Shaping a minibinder against a DUF192 protein

The starting design is a 78-residue minibinder, modelled with its first two helices lying against the target, a DUF192 domain-containing protein from an Actinomycetes bacterium.

Target sequence: MTPSVVLEPGGVVLATRVRRARTLRERTRGLVGAPELVPGECLWIERPAHSLPGDAVHTFGMRYAVDVLFCDRDGGVRHVIHGLRPGRVSRFVPGARYVLELPAGTLDNDLAPGGRIIID

Starting binder: MSILDRAFDVIHEVVKNDPKVDAKFAKALQGIVAKEPFMTKKELNKALGPVLKAAYAYAKKNGSKYTNDVLDLIKEVQ

A model of the two together, with the target as the first chain:
Amino acid sequence: MTPSVVLEPGGVVLATRVRRARTLRERTRGLVGAPELVPGECLWIERPAHSLPGDAVHTFGMRYAVDVLFCDRDGGVRHVIHGLRPGRVSRFVPGARYVLELPAGTLDNDLAPGGRIIID
Amino acid sequence: MSILDRAFDVIHEVVKNDPKVDAKFAKALQGIVAKEPFMTKKELNKALGPVLKAAYAYAKKNGSKYTNDVLDLIKEVQ
């Protein structure tokens, strides 16, 4: 079984199925050309040694919106995007070390930076 | 596989052990991905040329066993 993705505080399970983007193509294209995320699934994108500028995401070539979490190396949530629409580029998020993409509507509308992601 | 995806895969093998260089190529290729839906094949090939040439120079300098694979892609997009 794949690990669960849990938001603390509160113990909210965001995903029970983790799809990892490992190659240069997978990390850069994200979900383009891959099956659409289903409820309970997330895409985990971690770029090697991308510490100084942080990270940003794009949705070019996508056909649906996604929720996005930008996390630092300790899992701290630095930025949240609800329903990032296709054909967009996010702002640059300093300190972001990995990104989780989830089906649109997965993240509570009140979720703000300050929580922590635990992957167990 | 598209020529862009083939470039991704070869460049990955060339740079995967150098995270800073990997990140630089990822950024360059992301710019092409953003425009790909609006490009003709000729425009895509023209955009890929400079990126592939940079990958070739890096591969050659570092003795990558994928140097000739990059060169073959350069010849294909010319």
């Amino acid at each position: 079984m794949t690990p669960s993705v849990v938001l603390e505080p509160g113990g909210v399970v965001l995903a029970t199925r983790v799809r990892r983007a490992r190659t240069l193509r997978e990390r850069t294209r994200g979900l383009v050309g891959a099956p659409e995320l289903v409820p309970g699934e997330c895409l985990w994108i971690e770029r090697p040694a991308h510490s100084l500028p942080g990270d940003a995401v794009h949705t070019f070539g996508m056909r649906y919106a996604v929720d996005v979490l930008f996390c630092d190396r300790d899992g701290g949530v630095r930025h949240v995007i609800h329903g990032l629409r296709p054909g967009r580029v996010s702002r640059f998020v300093p300190g972001a070390r990995y990104v989780l993409e989830l089906p649109a509507g997965t993240l509570d509308n009140d979720l703000a930076p300050g929580g922590r992601i635990i992957i167990d | 596989m598209s020529i862009l995806d083939r470039a991704f895969d070869v460049i990955h093998e060339v740079v995967k052990n150098d995270p800073k260089v990997d990140a630089k190529f990822a950024k360059a290729l992301q710019g092409i991905v953003a425009k790909e839906p609006f490009m003709t094949k000729k425009e895509l090939n023209k955009a890929l040329g400079p990126v592939l040439k940079a990958a070739y120079a890096y591969a050659k300098k570092n003795g990558s066993k994928y140097t000739n694979d990059v060169l073959d892609l350069i010849k294909e997009v010319q």

The binder's helix 1 meets a helical stretch of the target around L24, R25, T28 and R29. Helix 2 reaches target R27 and R29 and the loop residues P48, H58 and F60. Every structure and binding verdict here comes from computation, not experiment.

Each round mutates the template, meaning the best design so far. Mutated residues belong to the binder, and the partners they touch belong to the target.

1. S2, in the loop before helix 1, only grazes target R29. Can S2A out-bind the template? Prediction: No, it falls short. Alanine makes no lasting contact. So faint an interaction hardly explains the loss, though serine may help cap the helix.

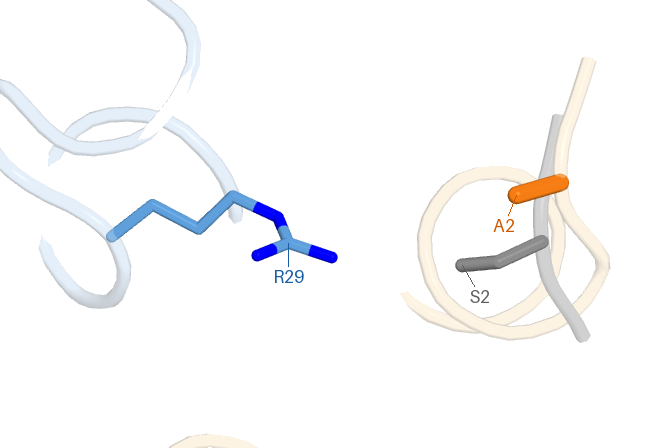
S2A beside target R29, with the old side chain gray, the new one orange and target residues blue. In every panel, a dashed line is a polar contact in that particular model; some don't hold up in repeat predictions, and the text doesn't count them.

2. Q30, in helix 2, rests against target H58. Should Q30N be considered a gain-of-binding variant? Prediction: No, it loses a great deal of binding. The variant has no reliable placement on the target. Asparagine is shorter and less comfortable in a helix, and either could matter.

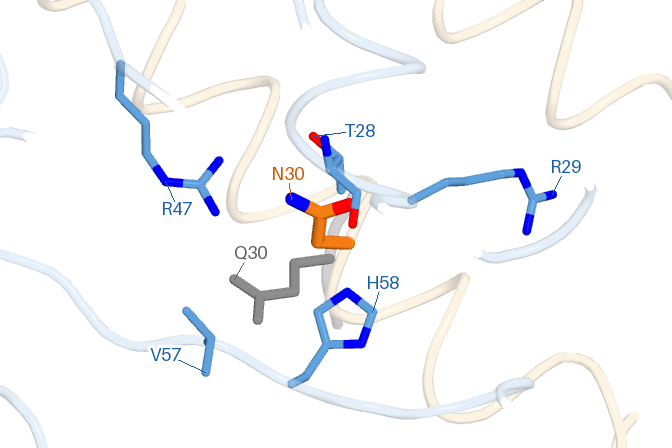
Q30N overlaid on the template's pose, near target T28, R47 and H58.

3. H12, in helix 1, touches target T23 and L24 and hydrogen-bonds to the L24 backbone, while A34, in helix 2, touches F60. Which binds more strongly, H12D/A34M or the template? Prediction: The variant appears stronger, and it becomes the template. D12 stays against T23 and L24, without the hydrogen bond, and M34 spreads across H58, F60 and V89. Methionine plausibly covers more nonpolar surface, and aspartate may suit the arginine-rich surroundings, but this round cannot separate them.

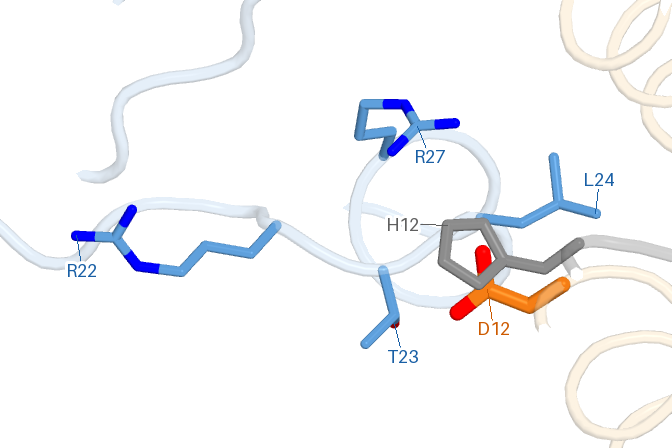
H12D near target R22, T23, L24 and R27.

4. F8, in helix 1, lies against target L24, R25 and T28, and A26, in helix 2, brushes L24 and T28. Would F8L/A26E bind more weakly or more strongly? Prediction: More strongly, most likely, so both mutations are carried forward. L8 keeps L24 and R25, while E26 lies along L24 and forms salt bridges with R27 and R47. Pairing an acid with these arginines is an appealing explanation, though the smaller leucine may also help the helices settle.

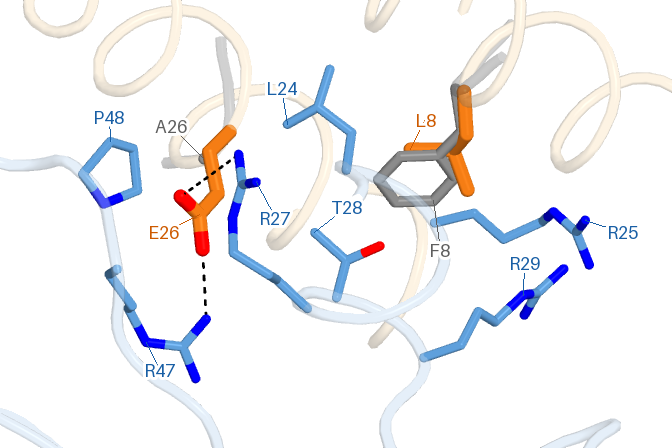
F8L/A26E among target L24, R25, R27, T28 and R47.

5. In this template, D12 touches target T23 and L24 and now hydrogen-bonds to the L24 backbone, while Q30 sits against T28. Does D12A/Q30E improve binding? Prediction: No, it is a large regression. A12 retains only its contact with L24. E30 touches H58 and forms a salt bridge with R47, so a new charge pair is no guarantee of progress. The missing backbone bond may contribute, but neither mutation is tested alone.

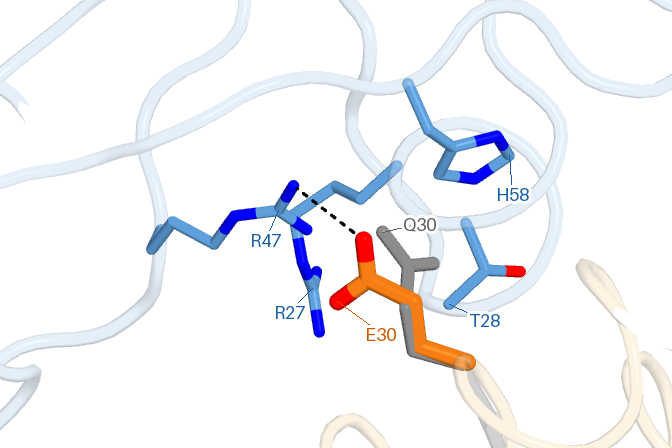
Q30E near target R27, T28, R47 and H58.

6. L8 nestles against target L24 and R25, and E26 pairs with R27 and R47. Is L8R/E26G a gain, a loss or neutral for binding? Prediction: A large loss. No dependable pose emerges. Arginine brings positive charge toward R25, while glycine removes the acid and can loosen a helix; either could be responsible.

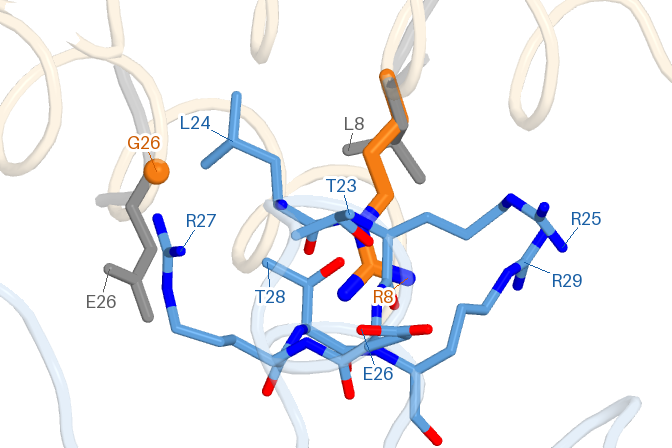
L8R/E26G overlaid on the template's pose, near target L24, R25 and R27.

7. K20, in helix 2, has no persistent partner on the target. Can K20E out-bind the template? Prediction: Yes, it can, and it becomes the new template. E20 rests against target A49 and hydrogen-bonds to the H50 backbone, and binder P19 regains contact with P48. This single mutation probably helps by gripping the loop and making the binder more negative opposite a basic surface.

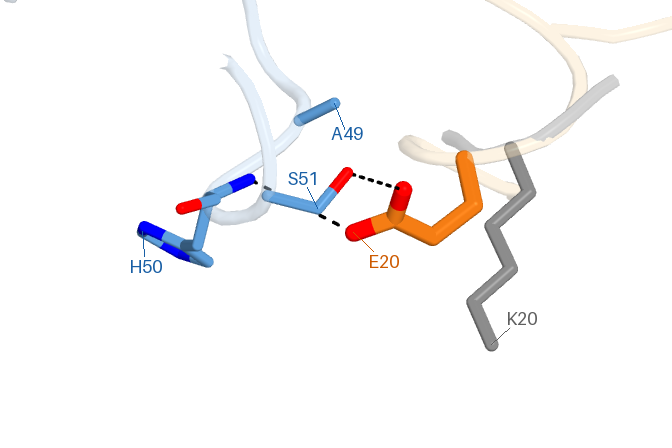
K20E beside target A49, H50 and S51.

8. I11, in helix 1, leans on target L24, and E26 bridges to R27 and R47. Does I11L/E26R count as a gain of binding? Prediction: No, it loses binding heavily. L11 scarcely reaches L24. R26 hydrogen-bonds to the R27 backbone but sits close to that residue's positive charge, and binder E20 releases the loop. Repulsion in place of attraction is a likely contributor.

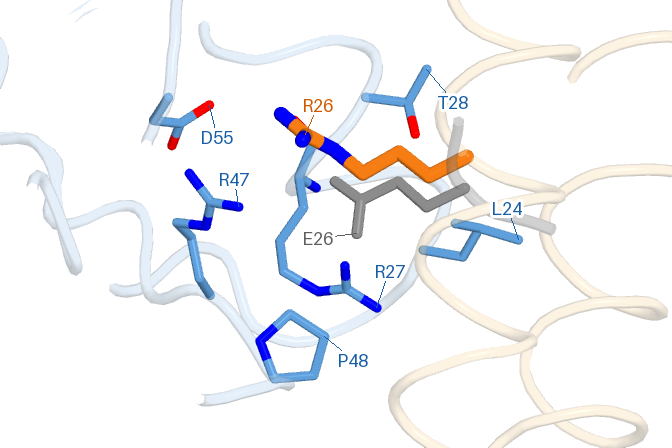
E26R near target L24, R27, R47 and D55.

9. E20 holds target A49 and the H50 backbone, while E26 pairs with R27 and R47. How does E20D/E26R rank against the template? Prediction: The template binds more strongly. D20 only skims A49 and S51, perhaps being too short for the backbone bond. R26 again bonds to the R27 backbone, but brings its charge close to both R27 and R47. Either change could account for the drop.

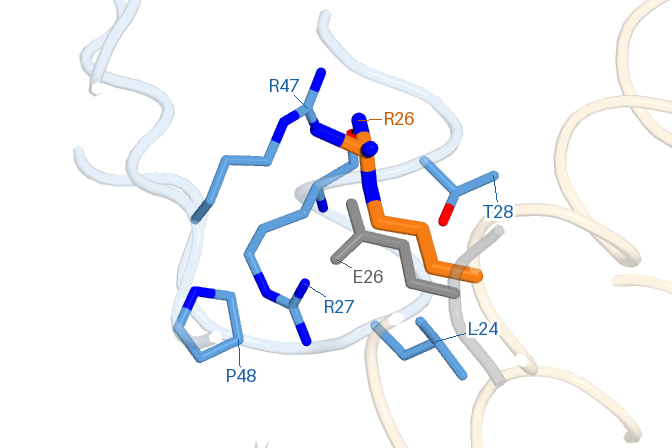
E26R near target L24, R27, R47 and P48.

10. L8 sits in helix 1 against target L24 and R25. Would L8I bind more weakly or more strongly? Prediction: Much more weakly, most likely. I8 touches the same partners, yet binder E20 loses its distant loop contacts. The local contacts do not explain so large an effect; branching next to the backbone may shift how the helix sits.

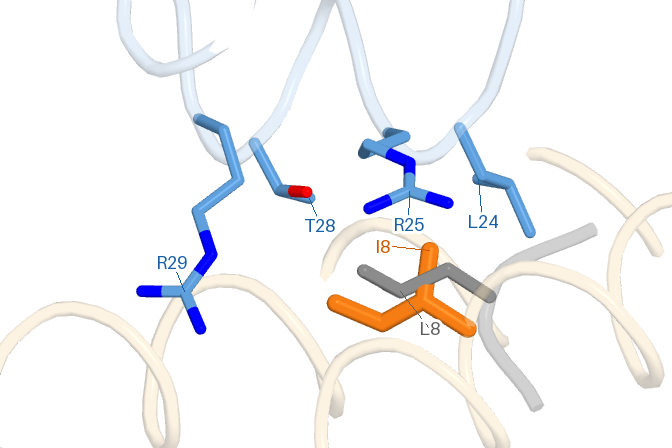
L8I among target L24, R25, T28 and R29.

11. P19, in helix 2, rests on target P48, and E26 engages L24, R27 and R47. Is P19R/E26T an improvement in binding? Prediction: No, a regression. R19 hydrogen-bonds to H50 and T26 to R27, but position 26 loses its salt bridges, binder L8 leaves L24, and binder E20 leaves the loop. The new bonds apparently cannot make up the difference.

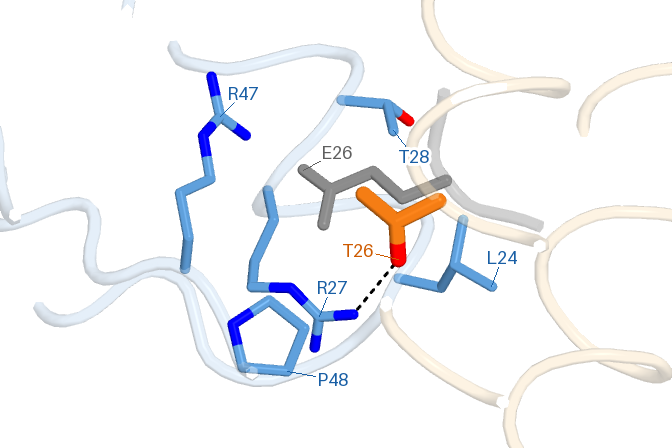
E26T near target L24, R27 and R47.

12. M1, at the binder's N-terminus, brushes target R25. Is M1E a gain, a loss or neutral? Prediction: Neutral, so the template stays. E1 forms a salt bridge with R25, while binder D9 stops packing against that arginine. A charge pair at a flexible, exposed end may be worth little.

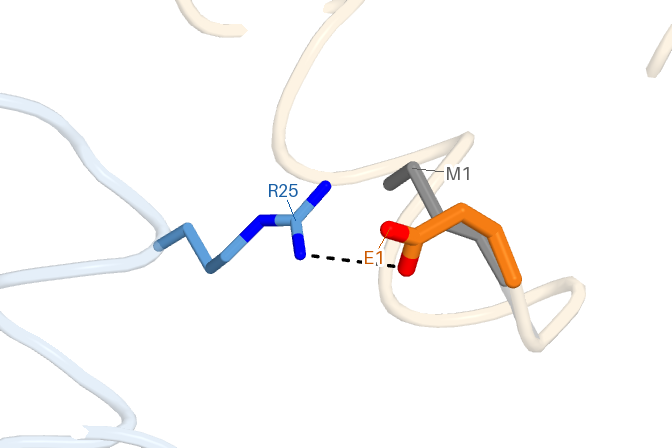
M1E beside target R25.

13. M34, in helix 2, now covers target H58 and F60. Can the reversion M34A out-bind the template? Prediction: No, it falls short. Alanine still meets both residues, but binder E20 loses its loop contacts. Tested alone, this reversion supports methionine, whose longer side chain probably fills the patch better.

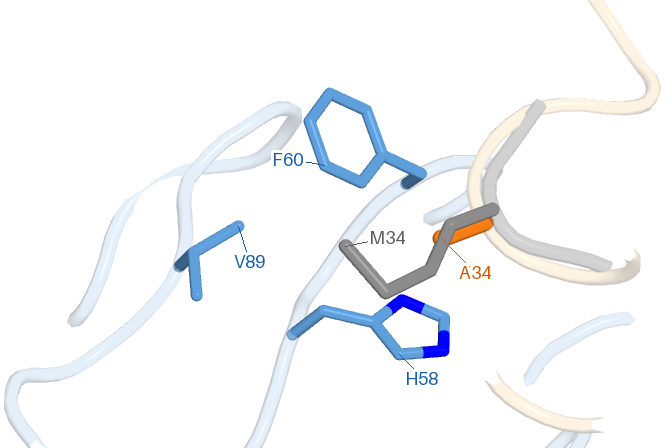
M34A near target H58, F60 and V89.

14. In helix 1, D5 touches target R25 and pairs with R29, while L8 touches L24 and R25. Is D5A/L8K a gain-of-binding variant? Prediction: No, it suffers a large loss. Its position on the target is uncertain. Removing an acid and adding a base both plausibly work against these arginines.

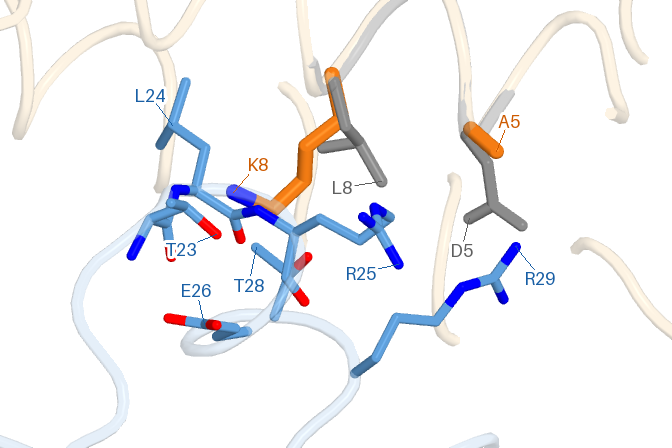
D5A/L8K overlaid on the template's pose, near target L24, R25 and R29.

15. L8 contacts target L24 and R25, and E36, in helix 2, forms a salt bridge with R29. Which binds more strongly, L8F/E36D or the template? Prediction: The template, by a wide margin. F8 extends its contacts to T28 and R29, but D36 holds no partner and binder E20 leaves the loop. Aspartate may be too short, or the ring may displace the binder; the blame cannot be divided.

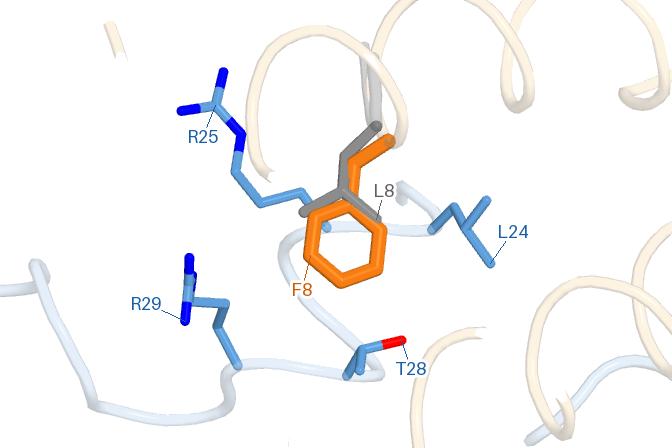
L8F among target L24, R25, T28 and R29.

16. I11 rests against target L24. Would I11V bind more weakly or more strongly? Prediction: Probably neither; they are roughly equal, and the template stays. Valine keeps the contact, suggesting that the extra carbon is dispensable. Binder E20 loses its hydrogen bond to H50 with no evident penalty, so that bond alone is unlikely to decide the outcomes.

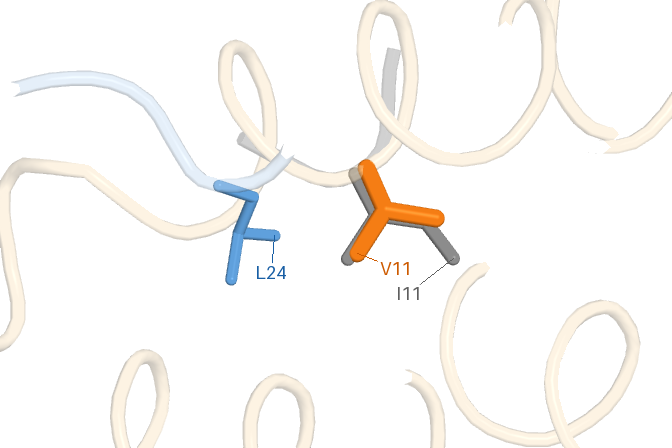
I11V beside target L24.

17. In helix 2, D22 pairs with target R27 and touches P48, while M34 covers H58 and F60. Does D22L/M34A improve binding? Prediction: No, it regresses. L22 keeps P48 but cannot form the salt bridge, A34 only grazes F60, and binder P19 and E20 lose their loop contacts. Since M34A is unfavorable by itself, the cost of D22L remains unclear.

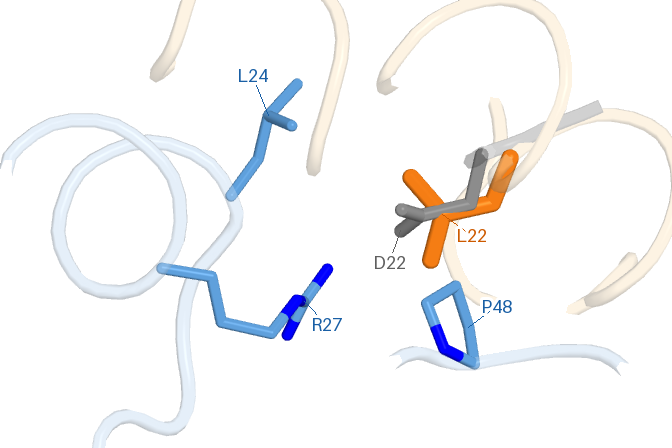
D22L near target L24, R27 and P48.

18. In helix 1, I11 lies against target L24, which V15 only brushes. Is I11L/V15I a gain, a loss or neutral? Prediction: A loss. I15 takes up contact with L24 as L11 withdraws, and binder P19 and E20 lose their loop contacts. Reshaping the pocket around L24 may nudge the binder out of position.

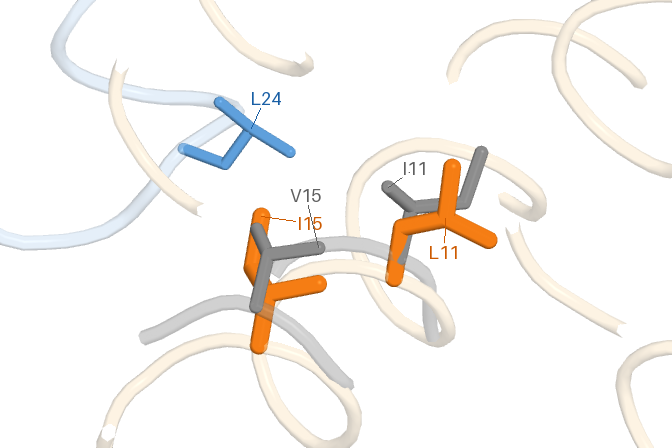
I11L/V15I around target L24.

19. L8 touches target L24 and R25, and F38, in the loop after helix 2, rests on F60. Can L8T/F38I out-bind the template? Prediction: No, it falls short. T8 keeps the same partners, but I38 no longer holds F60 and binder E20 leaves the loop. A more polar, branched residue at 8 and the missing aromatic ring could each contribute.

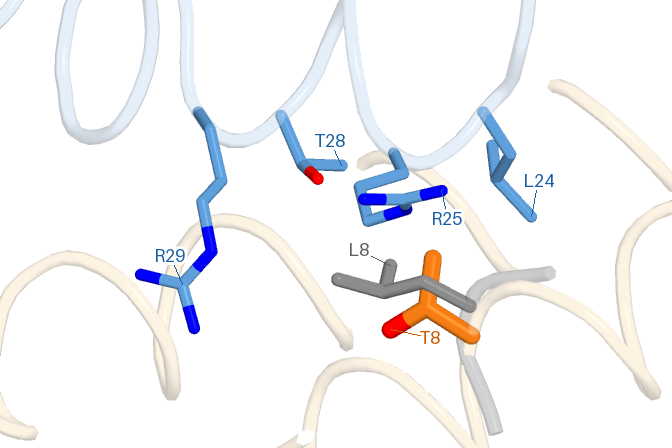
L8T among target L24, R25, T28 and R29.

The best design overall is the template from round 7, carrying F8L/H12D/K20E/A26E/A34M. It is predicted to bind far better than the start, with a confidently modelled interface.

Final binder: MSILDRALDVIDEVVKNDPEVDAKFEKALQGIVMKEPFMTKKELNKALGPVLKAAYAYAKKNGSKYTNDVLDLIKEVQ

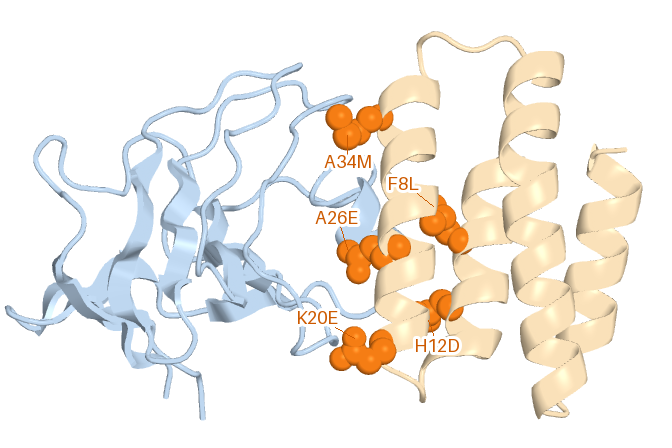
The final complex, with the target pale blue, the binder pale orange and side chains that differ from the start as orange spheres.

The predictions favor nonpolar contacts surrounded by acids. Target L24 is best met by leucine at binder position 8 and isoleucine or valine at 11, with D12 bonding to its backbone. The target's H58 and F60 patch suits binder Q30, M34 and F38. Among the binder's acids, D5 and E36 pair with target R29, D9 with R25, D22 with R27, and E26 with R27 and R47, while E20 reaches the target loop at A49 and H50. Support is most direct for L8, E20, Q30 and M34, each compared through a single mutation; the case for E26 rests on paired mutations.

The same predictions argue against positive charge at binder positions 8, 20 and 26, isoleucine at 8, and shorter side chains at 30 and 34. Binder S2 is also worth keeping despite its slight contact. Extra salt bridges do not automatically improve predicted binding, so an acid is best placed where it also fits the surrounding surface.